The target was a cupin domain-containing protein from an uncultured Caudovirales phage.

Target sequence: MKKYKLSESGDRGWFIGAFDRAVWKTDQFEVAYMFNPKGDISPKHLHKVAKELSLIVSGHVIANGEHFTAGEIFEVMPGEELYCEYLEDTVTVCVKTPSILNDKYYI

Starting nanobody, numbered sequentially along the chain: EVQLVESGGGLVQAGGSLGLSCSASGLDVDYGVMGWYRQAPGKQREFVARIGYYGGTKYADTVKGRFTISRDNAKNTVYLQMNSLKPEDTAVYYCSSQVGPFLRYWGQGTLVTVSS

Predicted starting complex, target first:
């Protein structure tokens, strides 16, 4: 059994995916743990290829005008715009498939 | 292990400028929420500035317009540019990283003294 630390792995919380520092290196999908403090904003963006699922572990986010709290999941399809406002300190687990570099486009 | 090391503190005249650096090891500066806090003698530690996961910034009202937080991901370093310094800005400045609701790291601090 091997032990890893999230802070020393992957790319900015993405600990599985197509990155040199990934705990599990693969191009099939990527997984992250993310923390956003109250008042943070994810600027409007989209992915052209990847589908993303975001599970709210704790906190409160408004994603594209819709409220999400603990236990709720939102899905973002390829080409779909996403804008988030964090109303509370929020912990999220994100999964994207496939794991593709340079697929994120800010609008 | 996570380490945050501040540098750039010193003595500066009122109205002057000073740049602080925070070099991080054991974590990426664009992963967590990086921030600067300060503590004047006999006072509580107070928030100064932060830069979030997505690059959004926030400042305390007392420093807004005078201080700028930035980061350089290639050097794994966060900066605080302090302009138009006042004697009340005198404090020990601490770098902070928050990577979860209960996981925060602190540097050792760097002293900034603003003389009149």
């Amino acid at each position: 059994m091997k032990k890893y630390k999230l802070s020393e792995s992957g790319d900015r919380g993405w600990f599985i995916g197509a990155f040199d520092r990934a705990v599990w290196k693969t191009d099939q999908f990527e997984v992250a743990y993310m923390f956003n403090p109250k008042g943070d904003i994810s600027p409007k963006h989209l992915h052209k290829v990847a589908k993303e699922l975001s599970l709210i572990v704790s906190g409160h986010v408004i994603a594209n005008g819709e409220h999400f709290t603990a236990g709720e999941i939102f899905e973002v399809m390829p080409g779909e715009e996403l804008y988030c406002e964090y109303l509370e300190d929020t912990v999220t687990v994100c999964v994207k498939t496939p794991s593709i570099l340079n697929d994120k486009y800010y609008i | 292990e996570v380490q945050l090391v501040e540098s750039g503190g010193g003595l500066v005249q009122a109205g002057g400028s000073l740049g602080l650096s925070c070099s991080a090891s054991g974590l990426d500066v664009d992963y967590g929420v990086m921030g600067w806090y300060r503590q004047a003698p006999g006072k509580q530690r107070e928030f100064v500035a932060r830069i979030g996961y997505y690059g959004g910034t926030k400042y305390a009202d007392t420093v807004k317009g005078r201080f700028t937080i930035s980061r350089d991901n290639a050097k794994n370093t966060v900066y605080l540019q302090m302009n138009s310094l006042k004697p009340e800005d005198t404090a020990v400045y601490y770098c902070s990283s928050q990577v979860g609701p209960f996981l925060r790291y602190w540097g050792q601090g760097t002293l900034v003294t603003v003389s009149s």

All structures and outcomes here were predicted and assessed by computer, not measured.

The first mutant changed G to T at binder position 100, in CDR3, and was predicted to engage the target more strongly than the starting design. Glycine had only grazed the target's Y33 and F35, whereas threonine rested against Y33, probably filling space beside the ring. In CDR2, the binder's R50 also gained a salt bridge to target D89, its Y53 a backbone hydrogen bond to D40, and its Y54 contact with N36. This mutant became the running best.

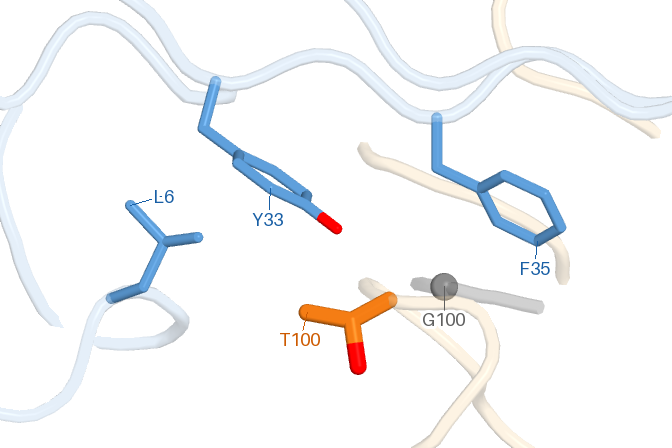
G to T at position 100 near target L6, Y33 and F35, with the old side chain gray, the new one orange and target residues blue. The close-ups each come from a single predicted structure, whose polar contacts are dashed; a bond that most other predictions lack is treated as absent in the text.

For P to Y at position 101 of CDR3, predicted binding went down. Tyrosine kept proline's contacts with the target's F35 and V91 and added a backbone hydrogen bond to Y33, but the three newly acquired CDR2 contacts disappeared. Proline restricts the backbone, and that stiffness may have mattered more than an extra bond.

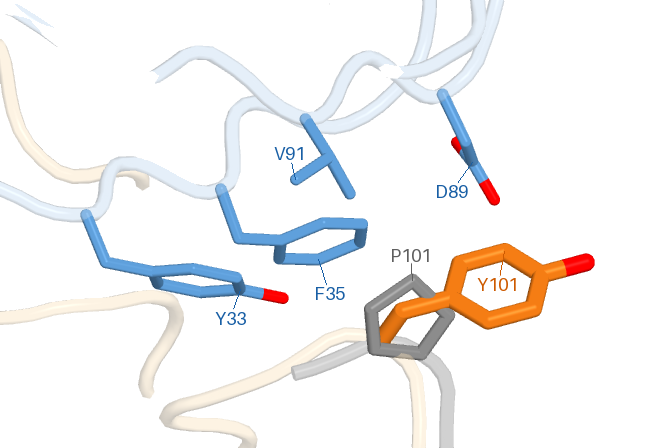
P to Y at position 101, with target Y33, F35, D89 and V91.

With G to Y at position 55 of CDR2, the binder was expected to bind worse. Glycine had brushed the target's D40, while tyrosine found no lasting partner, and the same three CDR2 contacts were lost. The loop may have needed glycine's conformational freedom here.

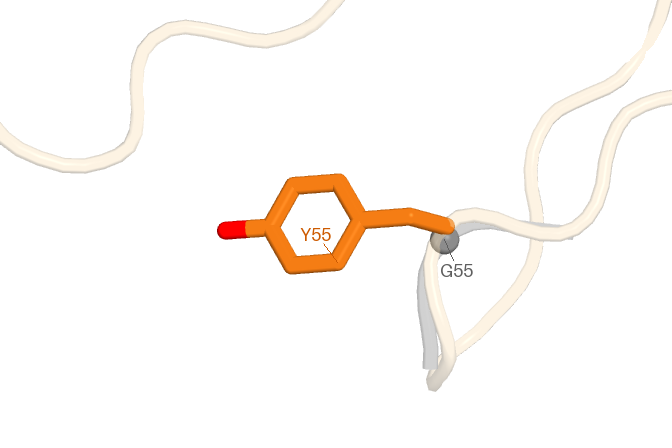
G to Y at position 55, with the old binder laid onto the new pose and no target residue near enough to draw.

The mutant carrying L to K at position 27 of CDR1 performed far worse in prediction than the running best. It could not be placed reliably on the target, so its contacts offered no explanation. Leucine had hardly reached the target's S7, and may instead have supported its own loop in a way that charged lysine could not.

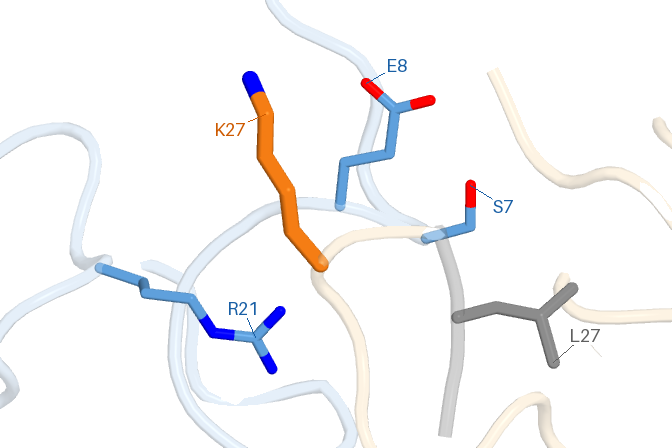
L to K at position 27, laid onto the earlier design's pose, with target S7, E8 and R21.

Changing G to L at position 56 of CDR2 appeared detrimental to predicted binding. Glycine's backbone hydrogen bond to the target's D40 gave way to packing against D40 and I41. The binder's V33 lost contact with target F35, and its R50 and Y53 lost their bonds to D89 and D40. A purely hydrophobic side chain seemed a poor match for an acidic loop with backbone groups available for bonding.

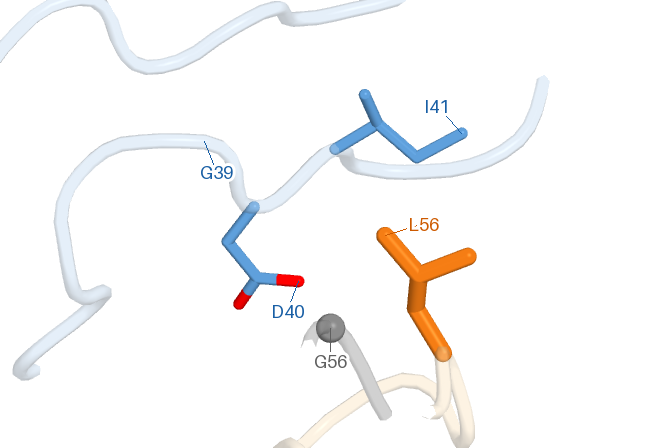
G to L at position 56, with target G39, D40 and I41.

A mutant combining D to E at position 30 of CDR1 with T to V at position 100 was predicted to engage the target far less strongly than the running best. Aspartate had formed a salt bridge with the target's R12, and threonine had lain against Y33. One change lengthened an acid and the other replaced a hydroxyl with a methyl group, but no dependable pose emerged, and the blame could not be divided.

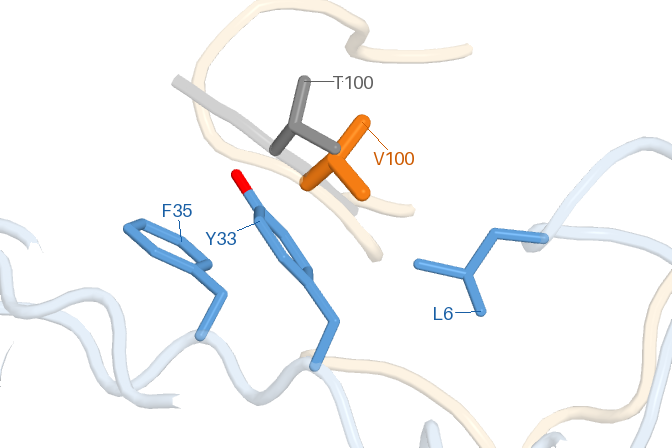
T to V at position 100, with target L6, Y33 and F35.

For Q to F at position 98 of CDR3, predicted binding fell sharply. Glutamine had packed against the target's F35, and the mutant's placement was too uncertain to read contacts from. Although aromatic rings often pair well, a rigid phenylalanine may not have fitted where flexible glutamine did.

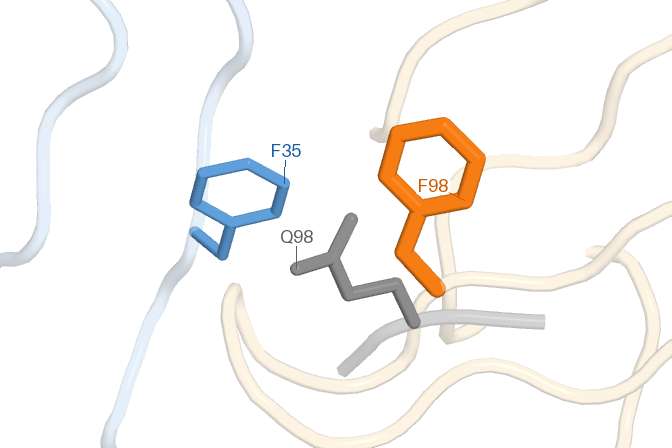
Q to F at position 98, with target F35.

With G to N at position 56, the binder was expected to bind better. In place of glycine's backbone bond to the target's D40, asparagine hydrogen-bonded to the backbone of I41. Its small amide presumably suited this loop better than leucine's hydrocarbon had. The three CDR2 contacts gained in the first mutant vanished here too, so their loss alone could not explain the earlier setbacks. This mutant became the running best, carrying T100 and N56.

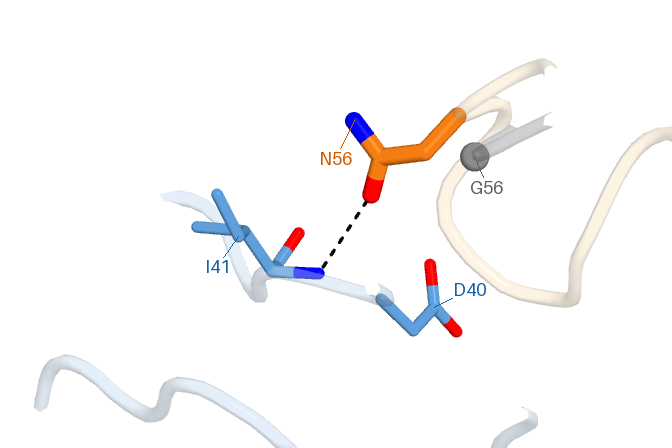
G to N at position 56, with target D40 and I41.

The mutant with P to I at position 101 performed worse in prediction than the running best. Like tyrosine, isoleucine kept the contacts with target F35 and V91 and added a backbone bond to Y33, while the binder's Y54 lost its packing against D40 and Y86. Two different replacements had now fared alike, suggesting that proline contributed loop shape as well as a hydrophobic surface.

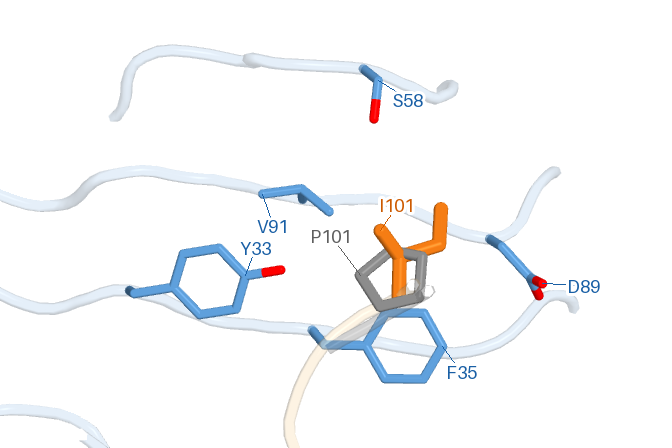
P to I at position 101, with target Y33, F35, S58, D89 and V91.

Changing Y to K at position 31 of CDR1 appeared highly detrimental to predicted binding, and left no trustworthy pose. Tyrosine had lain against the target's L6, R12 and G13 while hydrogen-bonding to the backbone of Y33. Lysine lacked that broad ring and would have brought a positive charge near R12, either of which could explain the result.

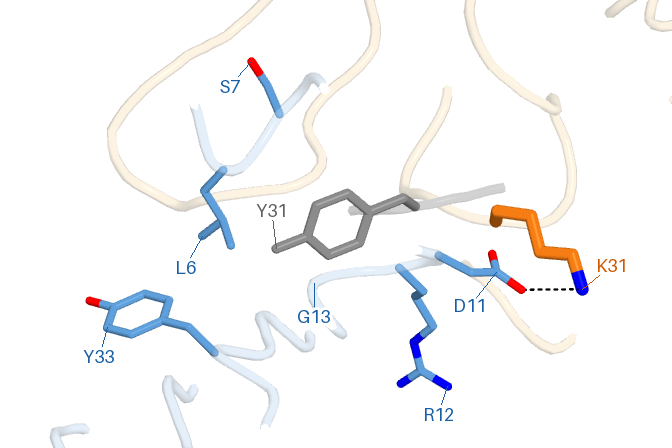
Y to K at position 31, with target L6, S7, D11, R12, G13 and Y33.

The mutant with V to Y at binder position 33, in CDR1, was predicted to engage the target much less strongly than the running best. Both residues touched the target's F35 and P37, but the surrounding contacts shifted. The binder's Y54 reached target K104 and Y106, and its N56 bonded to D40. Meanwhile its Y31 left L6, and its Y53 lost M34 and a bond to the R12 backbone. The larger ring probably pushed the binder out of its seat.

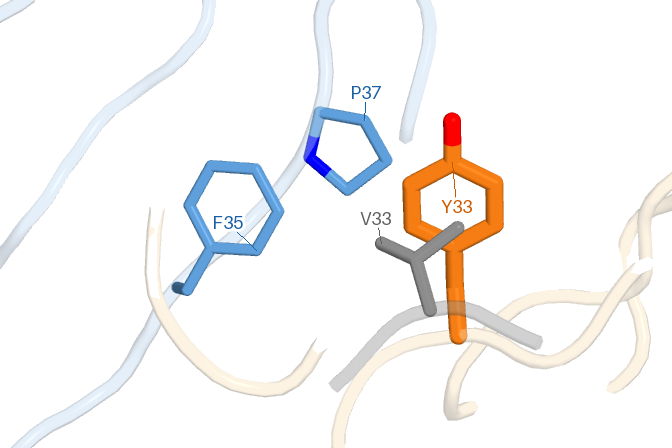
V to Y at binder position 33, with target F35 and P37.

For Y to H at position 31 together with Y to I at position 53 of CDR2, predicted binding dropped steeply. Histidine touched the target's R12 and bonded to its backbone, but gave up L6, G13 and the bond to Y33. Isoleucine kept the packing against R12 and M34 but had no hydroxyl to bond to the R12 backbone. The binder's Y54 also left D40 and Y86. Either smaller side chain could have been responsible.

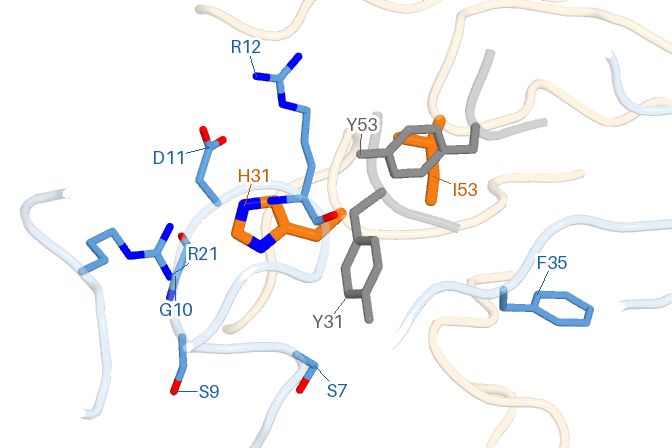
Y to H at position 31 and Y to I at position 53, with target S7, S9, G10, D11, R12, R21 and F35.

With R to K at position 50 of CDR2 and V to L at position 99 of CDR3, the binder was expected to bind far better. Arginine had packed against the target's P37 and bonded to the K38 backbone, whereas lysine only skimmed P37. Valine had made glancing contact with S7, Y33 and F35, and the longer leucine settled against S7. Backbone hydrogen bonds also formed from binder G26 to target S7, and from binder Y53 and Y54 to target D40. The binder may have seated more closely on both loops, though neither change was tested alone. Both joined T100 and N56 in the new running best.

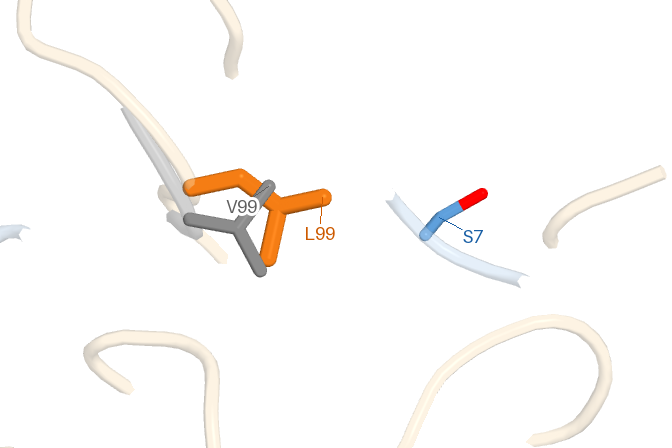
V to L at position 99, with target S7.

The mutant with Y to D at position 53 performed worse in prediction than the running best. Tyrosine had packed against the target's R12 and formed hydrogen bonds with both R12 and D40. Aspartate bonded to N36 instead and put its negative charge near D40, while the binder's D30 and Y54 lost backbone bonds to R12 and D40. Lost reach and charge repulsion were both plausible causes.

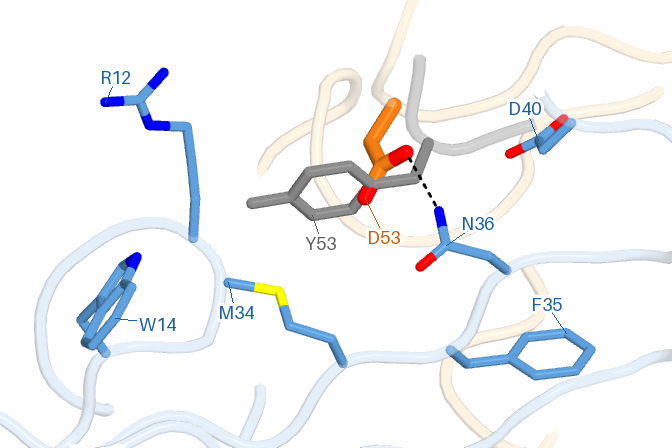
Y to D at position 53, with target R12, W14, M34, F35, N36 and D40.

Pairing D to E at position 30 with V to I at binder position 33 appeared detrimental to predicted binding. Isoleucine preserved valine's contacts with the target's F35 and P37. Glutamate kept the salt bridge to R12 but lost the backbone bond to it, and the binder's Y53 lost its hydrogen bonds to R12 and D40. Two conservative changes had thus left the main partners in place while disturbing the bonds around them.

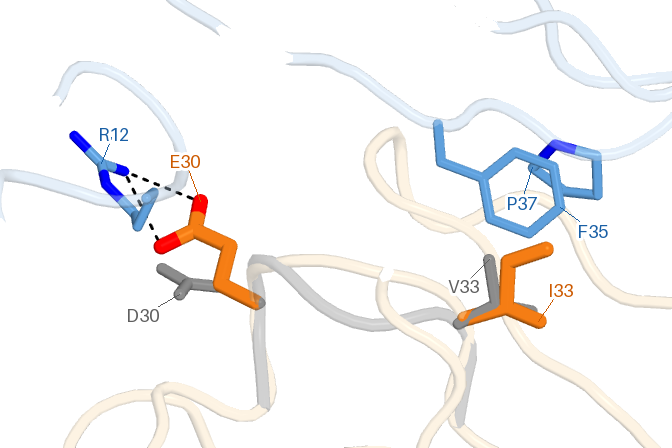
V to I at binder position 33 and D to E at position 30, with target R12, F35 and P37.

The mutant with only D to E at position 30 was predicted to engage the target less strongly than the running best, so this change could cause a decline without isoleucine. Again the salt bridge survived, while binder positions 30 and 53 lost hydrogen bonds to the target's R12. The binder's D28 also lost its salt bridge to R21 and approached the like-charged D11. One extra methylene apparently upset the spacing along this target loop.

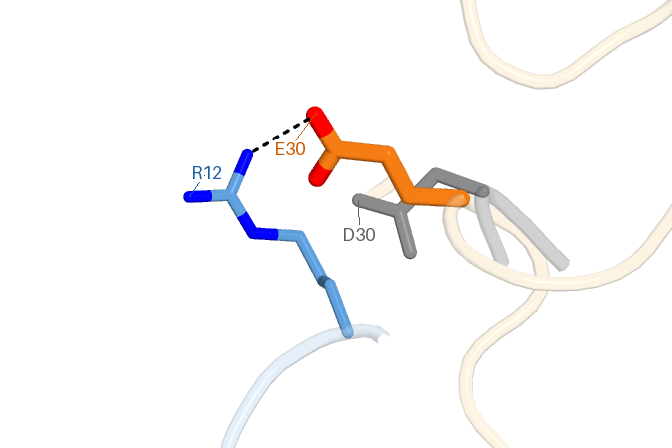
D to E at position 30, with target R12.

For Y to T at position 54 of CDR2, predicted binding fell a long way. Tyrosine had covered the target's D40 through P43 and reached Y86. Threonine hydrogen-bonded to D40 and the I41 backbone but missed S42 and Y86, and the binder's D30 and Y53 lost hydrogen bonds to R12. Small polar contacts seemed unable to replace the ring's broad coverage.

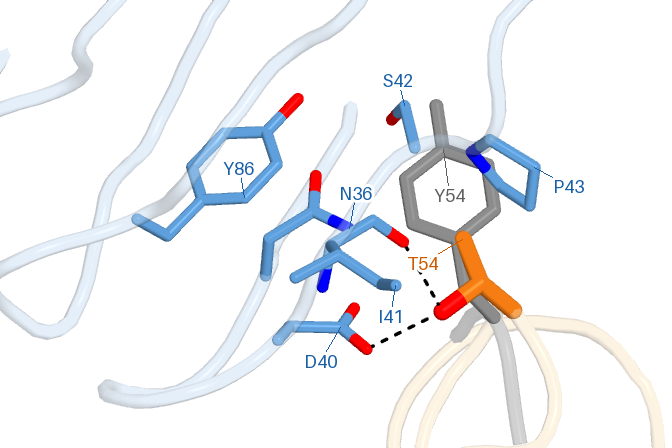
Y to T at position 54, with target N36, D40, I41, S42, P43 and Y86.

With D to L at position 28 of CDR1 and Y to R at position 53, the binder was expected to bind much worse. Leucine could not keep aspartate's salt bridge and scarcely met the target's R21. Arginine abandoned R12 and D40, packing against M34 and bonding to the F35 backbone. The binder's G26, D30 and Y31 each lost a hydrogen bond as well. Removing an acid and adding a base probably suited these target arginines poorly, but the two effects were not separated.

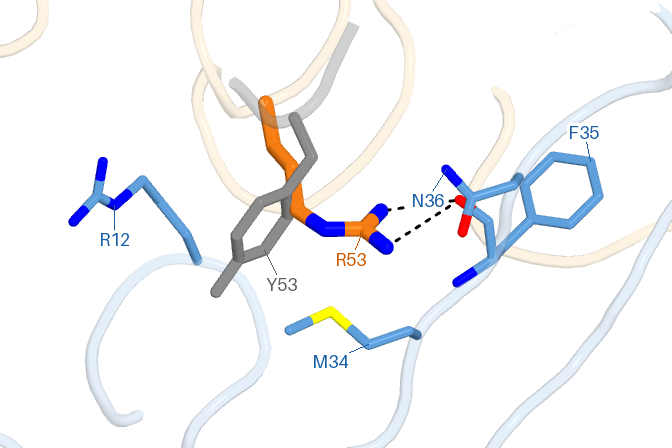
Y to R at position 53, with the old binder laid onto the new pose and target R12, M34, F35 and N36.

The best design overall carried R to K at position 50, G to N at position 56, V to L at position 99 and G to T at position 100. It was predicted to bind far better than the starting nanobody, with a confidently modelled interface, although the binder's framework R71 remained near the like-charged R12 of the target.

Final sequence: EVQLVESGGGLVQAGGSLGLSCSASGLDVDYGVMGWYRQAPGKQREFVAKIGYYGNTKYADTVKGRFTISRDNAKNTVYLQMNSLKPEDTAVYYCSSQLTPFLRYWGQGTLVTVSS

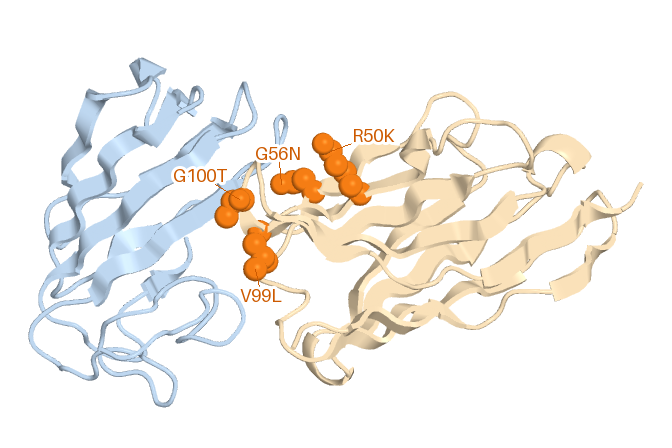
The whole final complex, with the target pale blue, the binder pale orange and the side chains that differ from the start as orange spheres.

The predictions favored a binder that held two target loops and the strand between them. For the loop around R12 and the nearby R21, they favored short acids at binder positions 28 and 30, with tyrosines at 31 and 53 supplying both packing and hydrogen bonds. For the loop from D40 to P43, they favored a broad tyrosine at 54, glycine at 55 and a small polar asparagine at 56. Against the strand bearing target Y33 and F35, they favored modest side chains: valine at 33, glutamine at 98, threonine at 100 and proline at 101. Leucine at 99, beside target S7, and lysine at 50 were favored as a pair.

The predictions argued against new aromatic rings at binder positions 33, 55, 98 and 101, lysine at 27 or 31, leucine at 56, a longer acid at 30, and replacing the tyrosines at 31, 53 and 54. Across these mutants, an added contact was seldom enough when the hydrogen bonds and packing around it were disturbed.